The target is UPF0342 protein FD47_GL001519 from Lentilactobacillus parafarraginis.

Target sequence: MADTLTNKATELQAEFKKSTQFQELKTAFESIKAEPETYKLFTEFQKLQLSLQQQQMQGQQPADTDIQKAQDMANEVKQNQAIENLMTKEKALNDLLNDVNRIVTQPIIDLYRD

Starting binder sequence: MLFLEFVKEFLEIIKSLLKRIIARKKGKGKDDKKEEKRAKKALKFLKEFLDDAEANGSDDQEQTDEERR

Predicted structure:
């Protein structure tokens, strides 16, 4: 039973990779990687977010330099069309994944209703 | 993880920081005002960025209701 479900999930993965949503996300990300300065901004934003998250979890207050860096990076990310385009494609992908999840989990919802 | 989720988490961290700065300002100095201003600006930029990326979802729901005959 679990092996059969896993086989169907693998088939679903193959269809997902063919989807417009995945292909457009892939293209958007490849465009970011092709621009070294954009890719650096993309990765440095993620690093700063993770660093601030870790400081918050440890009860630490960010340094003034980290707050300045956050302001600068938020502005740079907001102005970057390639990163904005990536996020638009990510939203479309999320909508697809939400639809798939709803279909798969509907029997659970139905079970608990009646 | 989707970059959109990094932006959402970043927004929440900045909101939390801003609340702490405001709570501490009662009776405290001008360095906190600079930090508050910077945090508010970062919040504004990230919120606008998220709103632009996600506007279709909210607008689609609202437009559907209004465009009904």
């Amino acid at each position: 039973m679990a092996d059969t479900l896993t086989n169907k999930a693998t088939e679903l993965q193959a269809e997902f990779k063919k989807s417009t949503q995945f292909q457009e996300l892939k293209t958007a990300f490849e465009s970011i990687k092709a621009e070294p300065e954009t890719y650096k901004l993309f990765t440095e934003f993620q690093k700063l977010q993770l660093s601030l998250q870790q400081q918050q979890m440890q009860g630490q207050q960010p340094a003034d330099t980290d707050i300045q860096k956050a302001q600068d990076m938020a502005n740079e990310v907001k102005q970057n069309q390639a990163i904005e385009n990536l996020m638009t494609k990510e939203k479309a992908l999320n909508d697809l994944l939400n639809d798939v999840n709803r279909i798969v989990t509907q029997p659970i919802i139905d079970l608990y209703r009646d | 993880m989707l970059f959109l989720e990094f932006v959402k988490e970043f927004l929440e961290i900045i909101k939390s920081l801003l609340k702490r700065i405001i709570a501490r300002k009662k009776g405290k100095g001008k360095d906190d005002k600079k930090e508050e201003k910077r945090a508010k600006k970062a919040l504004k930029f990230l919120k606008e960025f998220l709103d632009d990326a996600e506007a279709n979802g909210s607008d689609d729901q609202e437009q559907t209701d209004e465009e009904r005959r």

Every structure and binding effect described here was predicted by computation, not measured.

The first candidate, R38Q, was predicted to be tolerated, and the starting design remained the incumbent. R38, on the binder's second helix, had hydrogen-bonded to target Q68 and rested against Q68 and Q71. The shorter glutamine made no lasting contact, which suggested that these polar interactions contributed little.

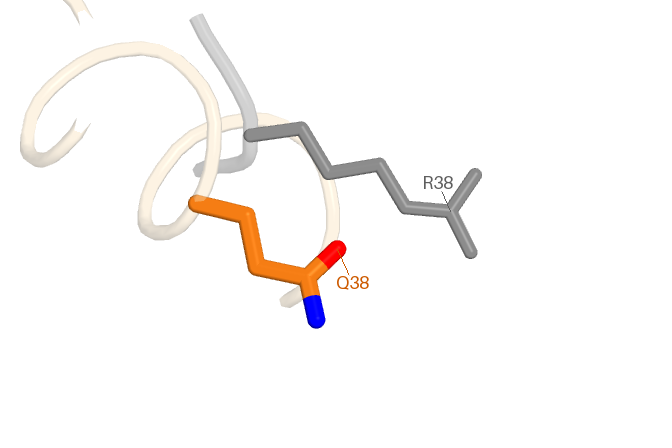
R38Q, with the old binder overlaid on the new pose and no target residue near enough to draw; close-ups show old side chains in gray, new ones in orange and target residues in blue. Only one of the repeated predictions is pictured each time, with dashes for its possible hydrogen bonds; only those that persist from model to model count as bonds in the text.

I13G+R20A+A53W was strongly disfavored by the calculation. Binder I13 had lain against target L52 and Q53, R20 had grazed Q56 and Q60, and A53 had sat against M87. The candidate had no reliable pose. Glycine can weaken a helix and tryptophan might have crowded M87, but no single mutation could be blamed.

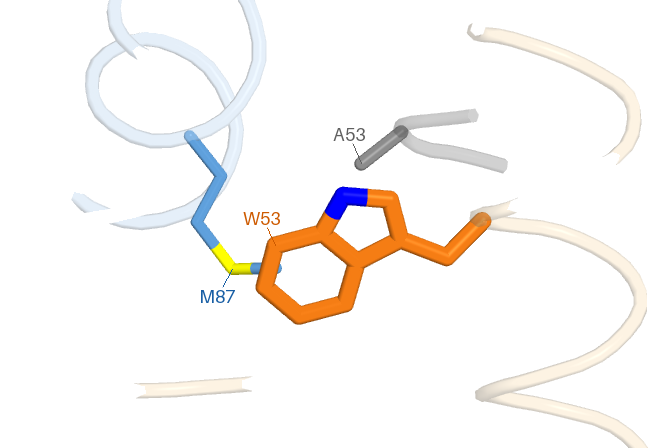
A53W, overlaid on the earlier pose, beside target M87.

L2H+F3L+R38K came out behind in the prediction. Binder L2 had touched target E90, while F3, on the first helix, had nestled among target F42, F45, Q46, V77, I83, L86 and M87. Leucine might have underfilled that largely hydrophobic pocket, though with the other mutations present and the pose uncertain, this remained a guess.

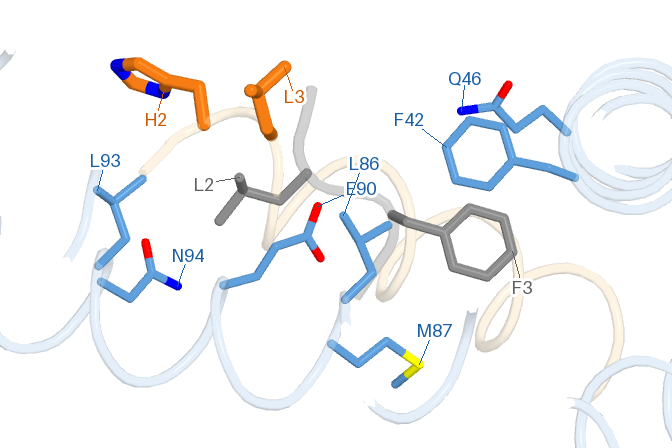
F3L and L2H, overlaid on the earlier pose, with target F42, Q46, L86, M87, E90, L93 and N94.

K41R made no appreciable difference to the prediction and was not kept. On the second helix, lysine and arginine both leaned on target Q71, so the swap preserved charge and contact alike.

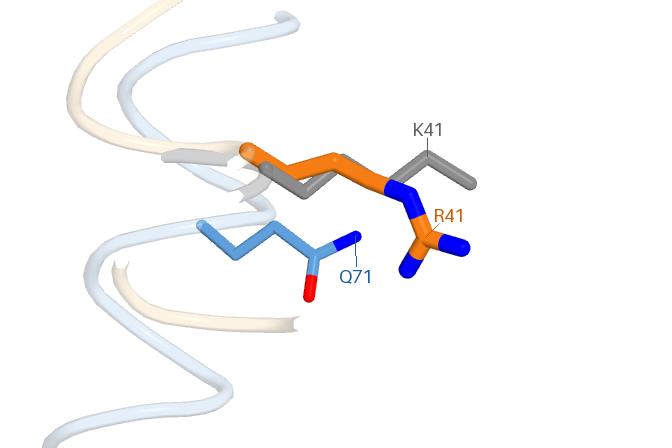
K41R beside target Q71.

L2K was predicted to be damaging. Leucine, in the binder's N-terminal loop, had rested on target E90. A lysine might have been expected to pair with that glutamate, but no dependable pose emerged. Leucine's nonpolar bulk was perhaps more useful than an opposite charge.

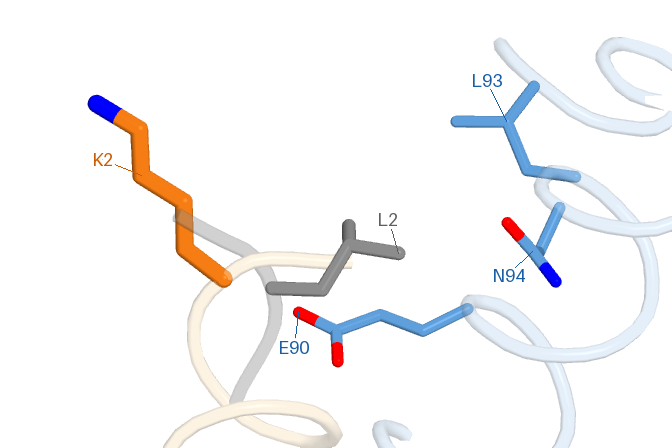
L2K with target E90, L93 and N94.

The calculation disfavored F10I. From the first helix, F10 had spread across target F45, L48, Q49, L52 and A70. Isoleucine left the binding mode uncertain, probably because a smaller, branched side chain could not cover the same surface as the ring.

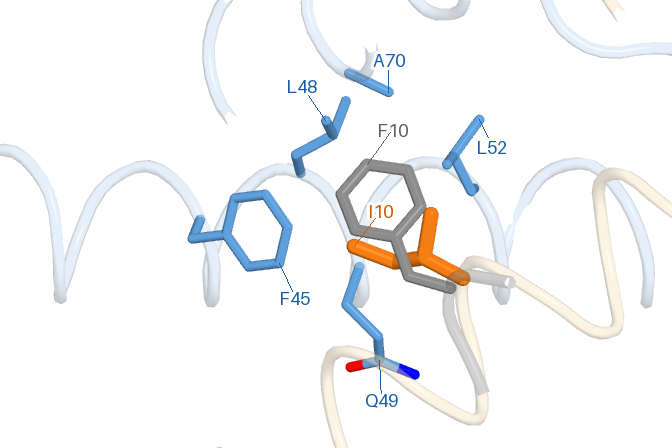
F10I with target F45, L48, Q49, L52 and A70.

E54K was predicted to be advantageous and became the incumbent. The glutamate, on the second helix, had lain against target K91, whereas the lysine had no persistent partner. The pose shifted: binder L4 reached K91 and I14 met target L52 and A70, while S16 lost its hydrogen bond to target Q56 and R38 let go of Q68. The lysine's own contacts did not explain the gain, which may have come from this repacking.

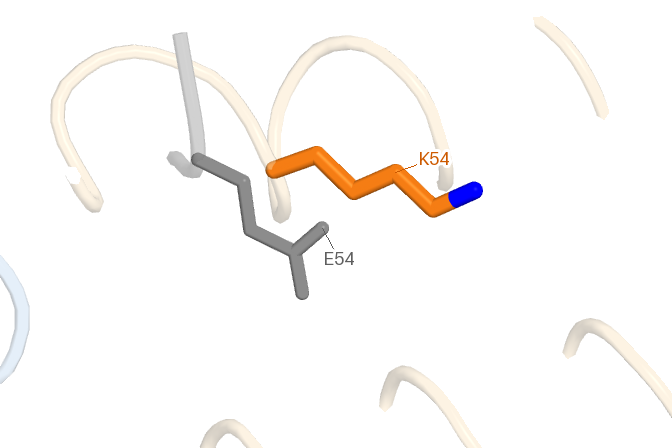
E54K, with the old binder overlaid on the new pose and no target residue close enough to show.

L2T was predicted to destabilize the complex severely. In the incumbent's pose, L2 touched target E90 and N94, but the smaller threonine reached only E90. Binder F49 also lost target M87, and binder D52 lost a backbone hydrogen bond with K91. The cost may therefore have reflected loosening well beyond the loop.

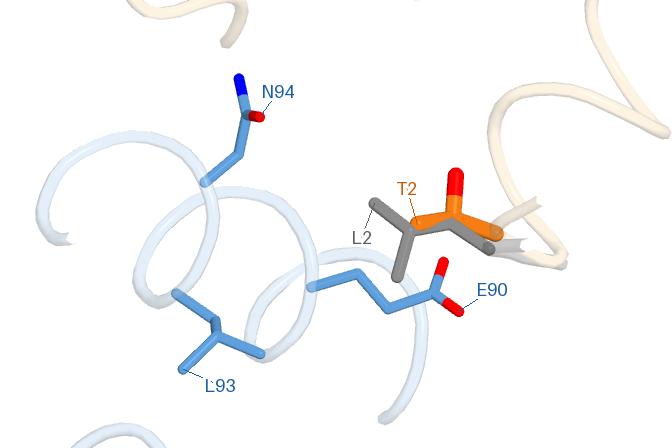
L2T with target E90, L93 and N94.

F49Y came out far behind in the prediction. F49, on the second helix, had contacted target A74, K78 and M87. Tyrosine kept A74 and K78 and hydrogen-bonded to the K78 backbone, but gave up M87, and the bond between binder D52 and target K91 disappeared. The new polar contact apparently did not make up for those losses.

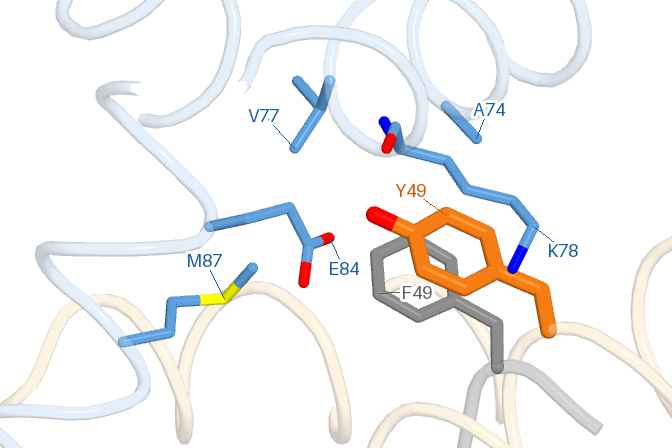
F49Y with target A74, V77, K78, E84 and M87.

I21Q was favored by the calculation and was carried forward alongside E54K. Isoleucine, on the first helix, had only brushed target D64 and I67. Glutamine settled against D64 and hydrogen-bonded to it. Nearby, binder R24 and K25 formed salt bridges with D64, and R20 bonded to target Q61. An amide seemed to suit this acidic patch better than a hydrocarbon.

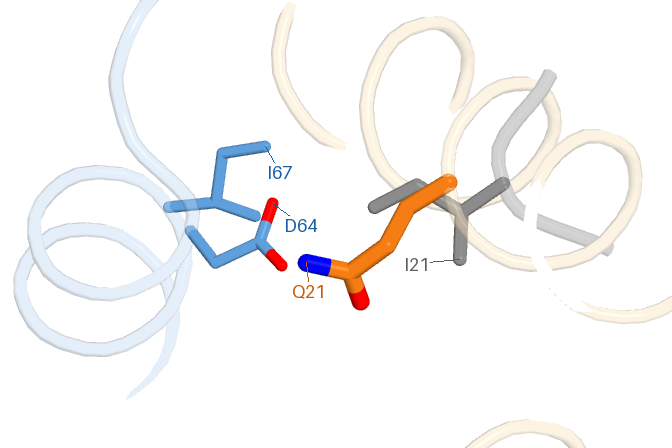
I21Q with target D64 and I67.

L18T was predicted to stabilize the complex and joined the incumbent. A helical turn from Q21, leucine had simply rested on target Q71, whereas threonine hydrogen-bonded to it. Binder Q21 switched its own bond from D64 to Q71, and binder A42 came into contact with Q71 too. Giving that target amide polar partners plausibly accounted for the gain.

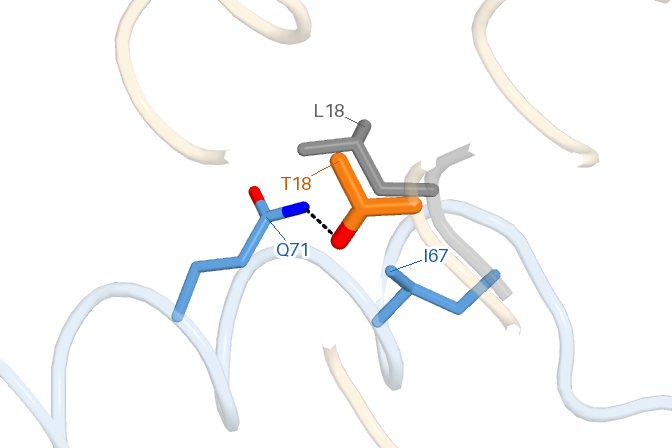
L18T with target I67 and Q71.

F49Y+A53L+N56L came out ahead in the prediction, and all three second-helix mutations were kept. Binder F49 had been touching target V77, K78 and M87; tyrosine retained only K78 and added a hydrogen bond to E84. Binder A53 had barely reached target K91, and N56 had skimmed K91 and D95. Both new leucines pressed against M87, with L56 also lying along K91. Elsewhere, binder F6 gained target F45 and I14 gained Q71, while F3 lost target F45 and V77.

The leucines may have supplied the cover for M87 that tyrosine gave up, which would explain why F49Y fared so differently without them. However, the incumbent had also changed since then, and no mutation could be credited individually.

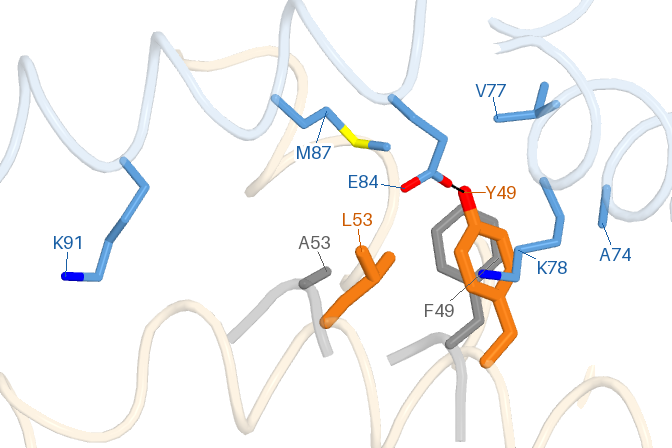
F49Y and A53L with target A74, V77, K78, E84, M87 and K91.

L2T+G27A+R38K was predicted to be tolerated, leaving the incumbent in place. Threonine again kept target E90 and lost N94. Binder loop position 27 had no stable contact before or after, and lysine at 38 grazed target Q68 just as arginine had. The contacts did not show why L2T was now harmless. The remodelled interface may have depended less on L2, or the accompanying mutations may have compensated.

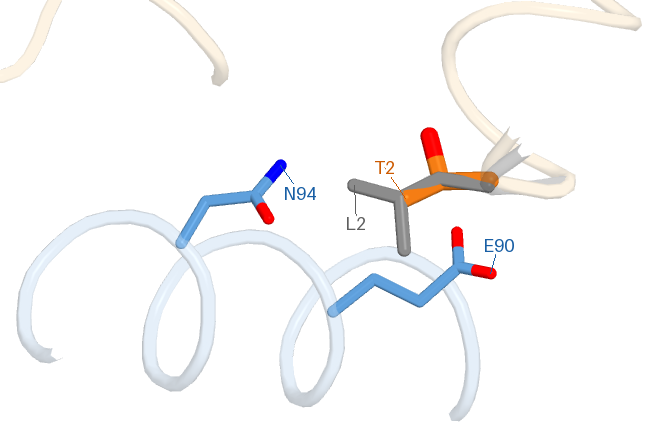
L2T with target E90 and N94.

Q63R came out level in the prediction and was set aside. Neither side chain, far along the binder's second helix, engaged the target, so the added charge had no evident partner.

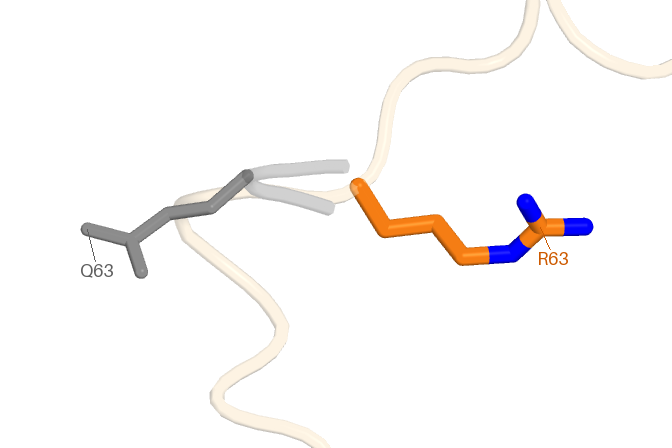
Q63R, with the old binder overlaid on the new pose and no target residue within drawing range.

The calculation was likewise indifferent to E62I, which was not adopted. This neighboring binder position stayed off the interface whether it was acidic or hydrophobic.

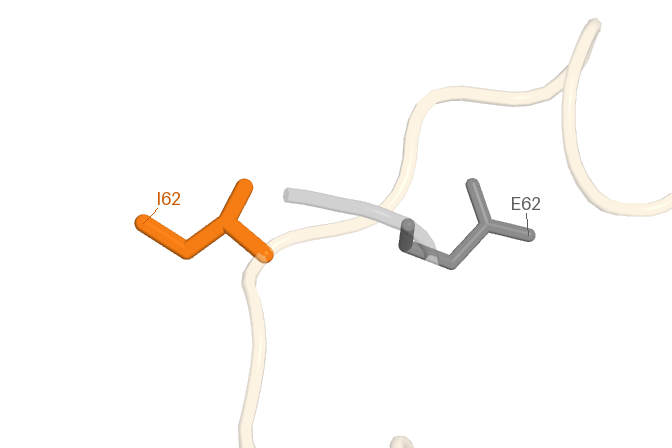
E62I, with the old binder overlaid on the new pose and no target residue near enough to appear.

G57A was predicted to be neutral, and the incumbent stood. Alanine generally suits a helix better than glycine, but at this second-helix position both only skirted target K91.

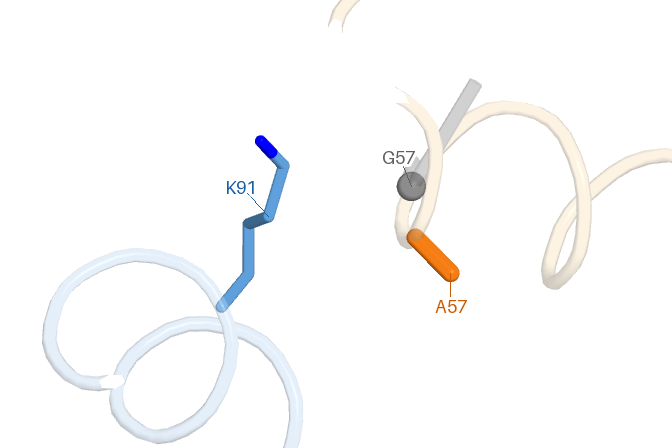
G57A beside target K91.

The best design overall carried L18T+I21Q+F49Y+A53L+E54K+N56L. It came out far ahead of the start in the prediction, with a confidently modelled interface.

Final binder sequence: MLFLEFVKEFLEIIKSLTKRQIARKKGKGKDDKKEEKRAKKALKFLKEYLDDLKALGSDDQEQTDEERR

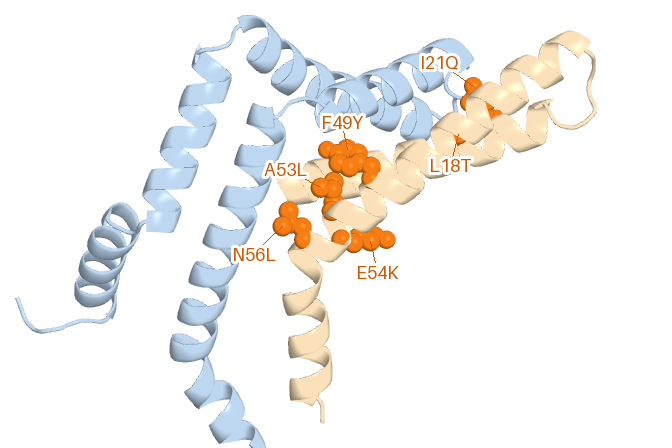
The whole final complex, with the target in pale blue, the binder in pale orange and the side chains that differ from the start as orange spheres.

Taken together, the predictions favored a hydrophobic core with well-matched polar edges. On the first helix, binder F3, L4, F6, V7, F10 and I14 covered the target surface around F42, F45, L48, L52 and M87, with the backbone of F3 and L4 bonded to target E90. An aromatic ring was preferred over isoleucine at binder position 10, and possibly over leucine at 3. Leucine was the safest choice at position 2, where lysine was disfavored and threonine was tolerated only in a later combination.

On the second helix, binder F45 lay over target A74, N75 and K78. Tyrosine at binder position 49 was favored in the company of leucines at 53 and 56, which kept target M87 covered, and lysine was preferred to glutamate at 54 despite lacking a steady contact. At the polar edge, the calculation favored hydrogen-bonding side chains at binder positions 18 and 21, facing target Q71, in a design where R24 and K25 paired with target D64. The mutations tried at binder positions 38, 41, 57, 62 and 63 offered no predicted gain. The changes to avoid were those that shrank the central aromatic side chains or drew binder residue 49 off target M87 with nothing to take its place.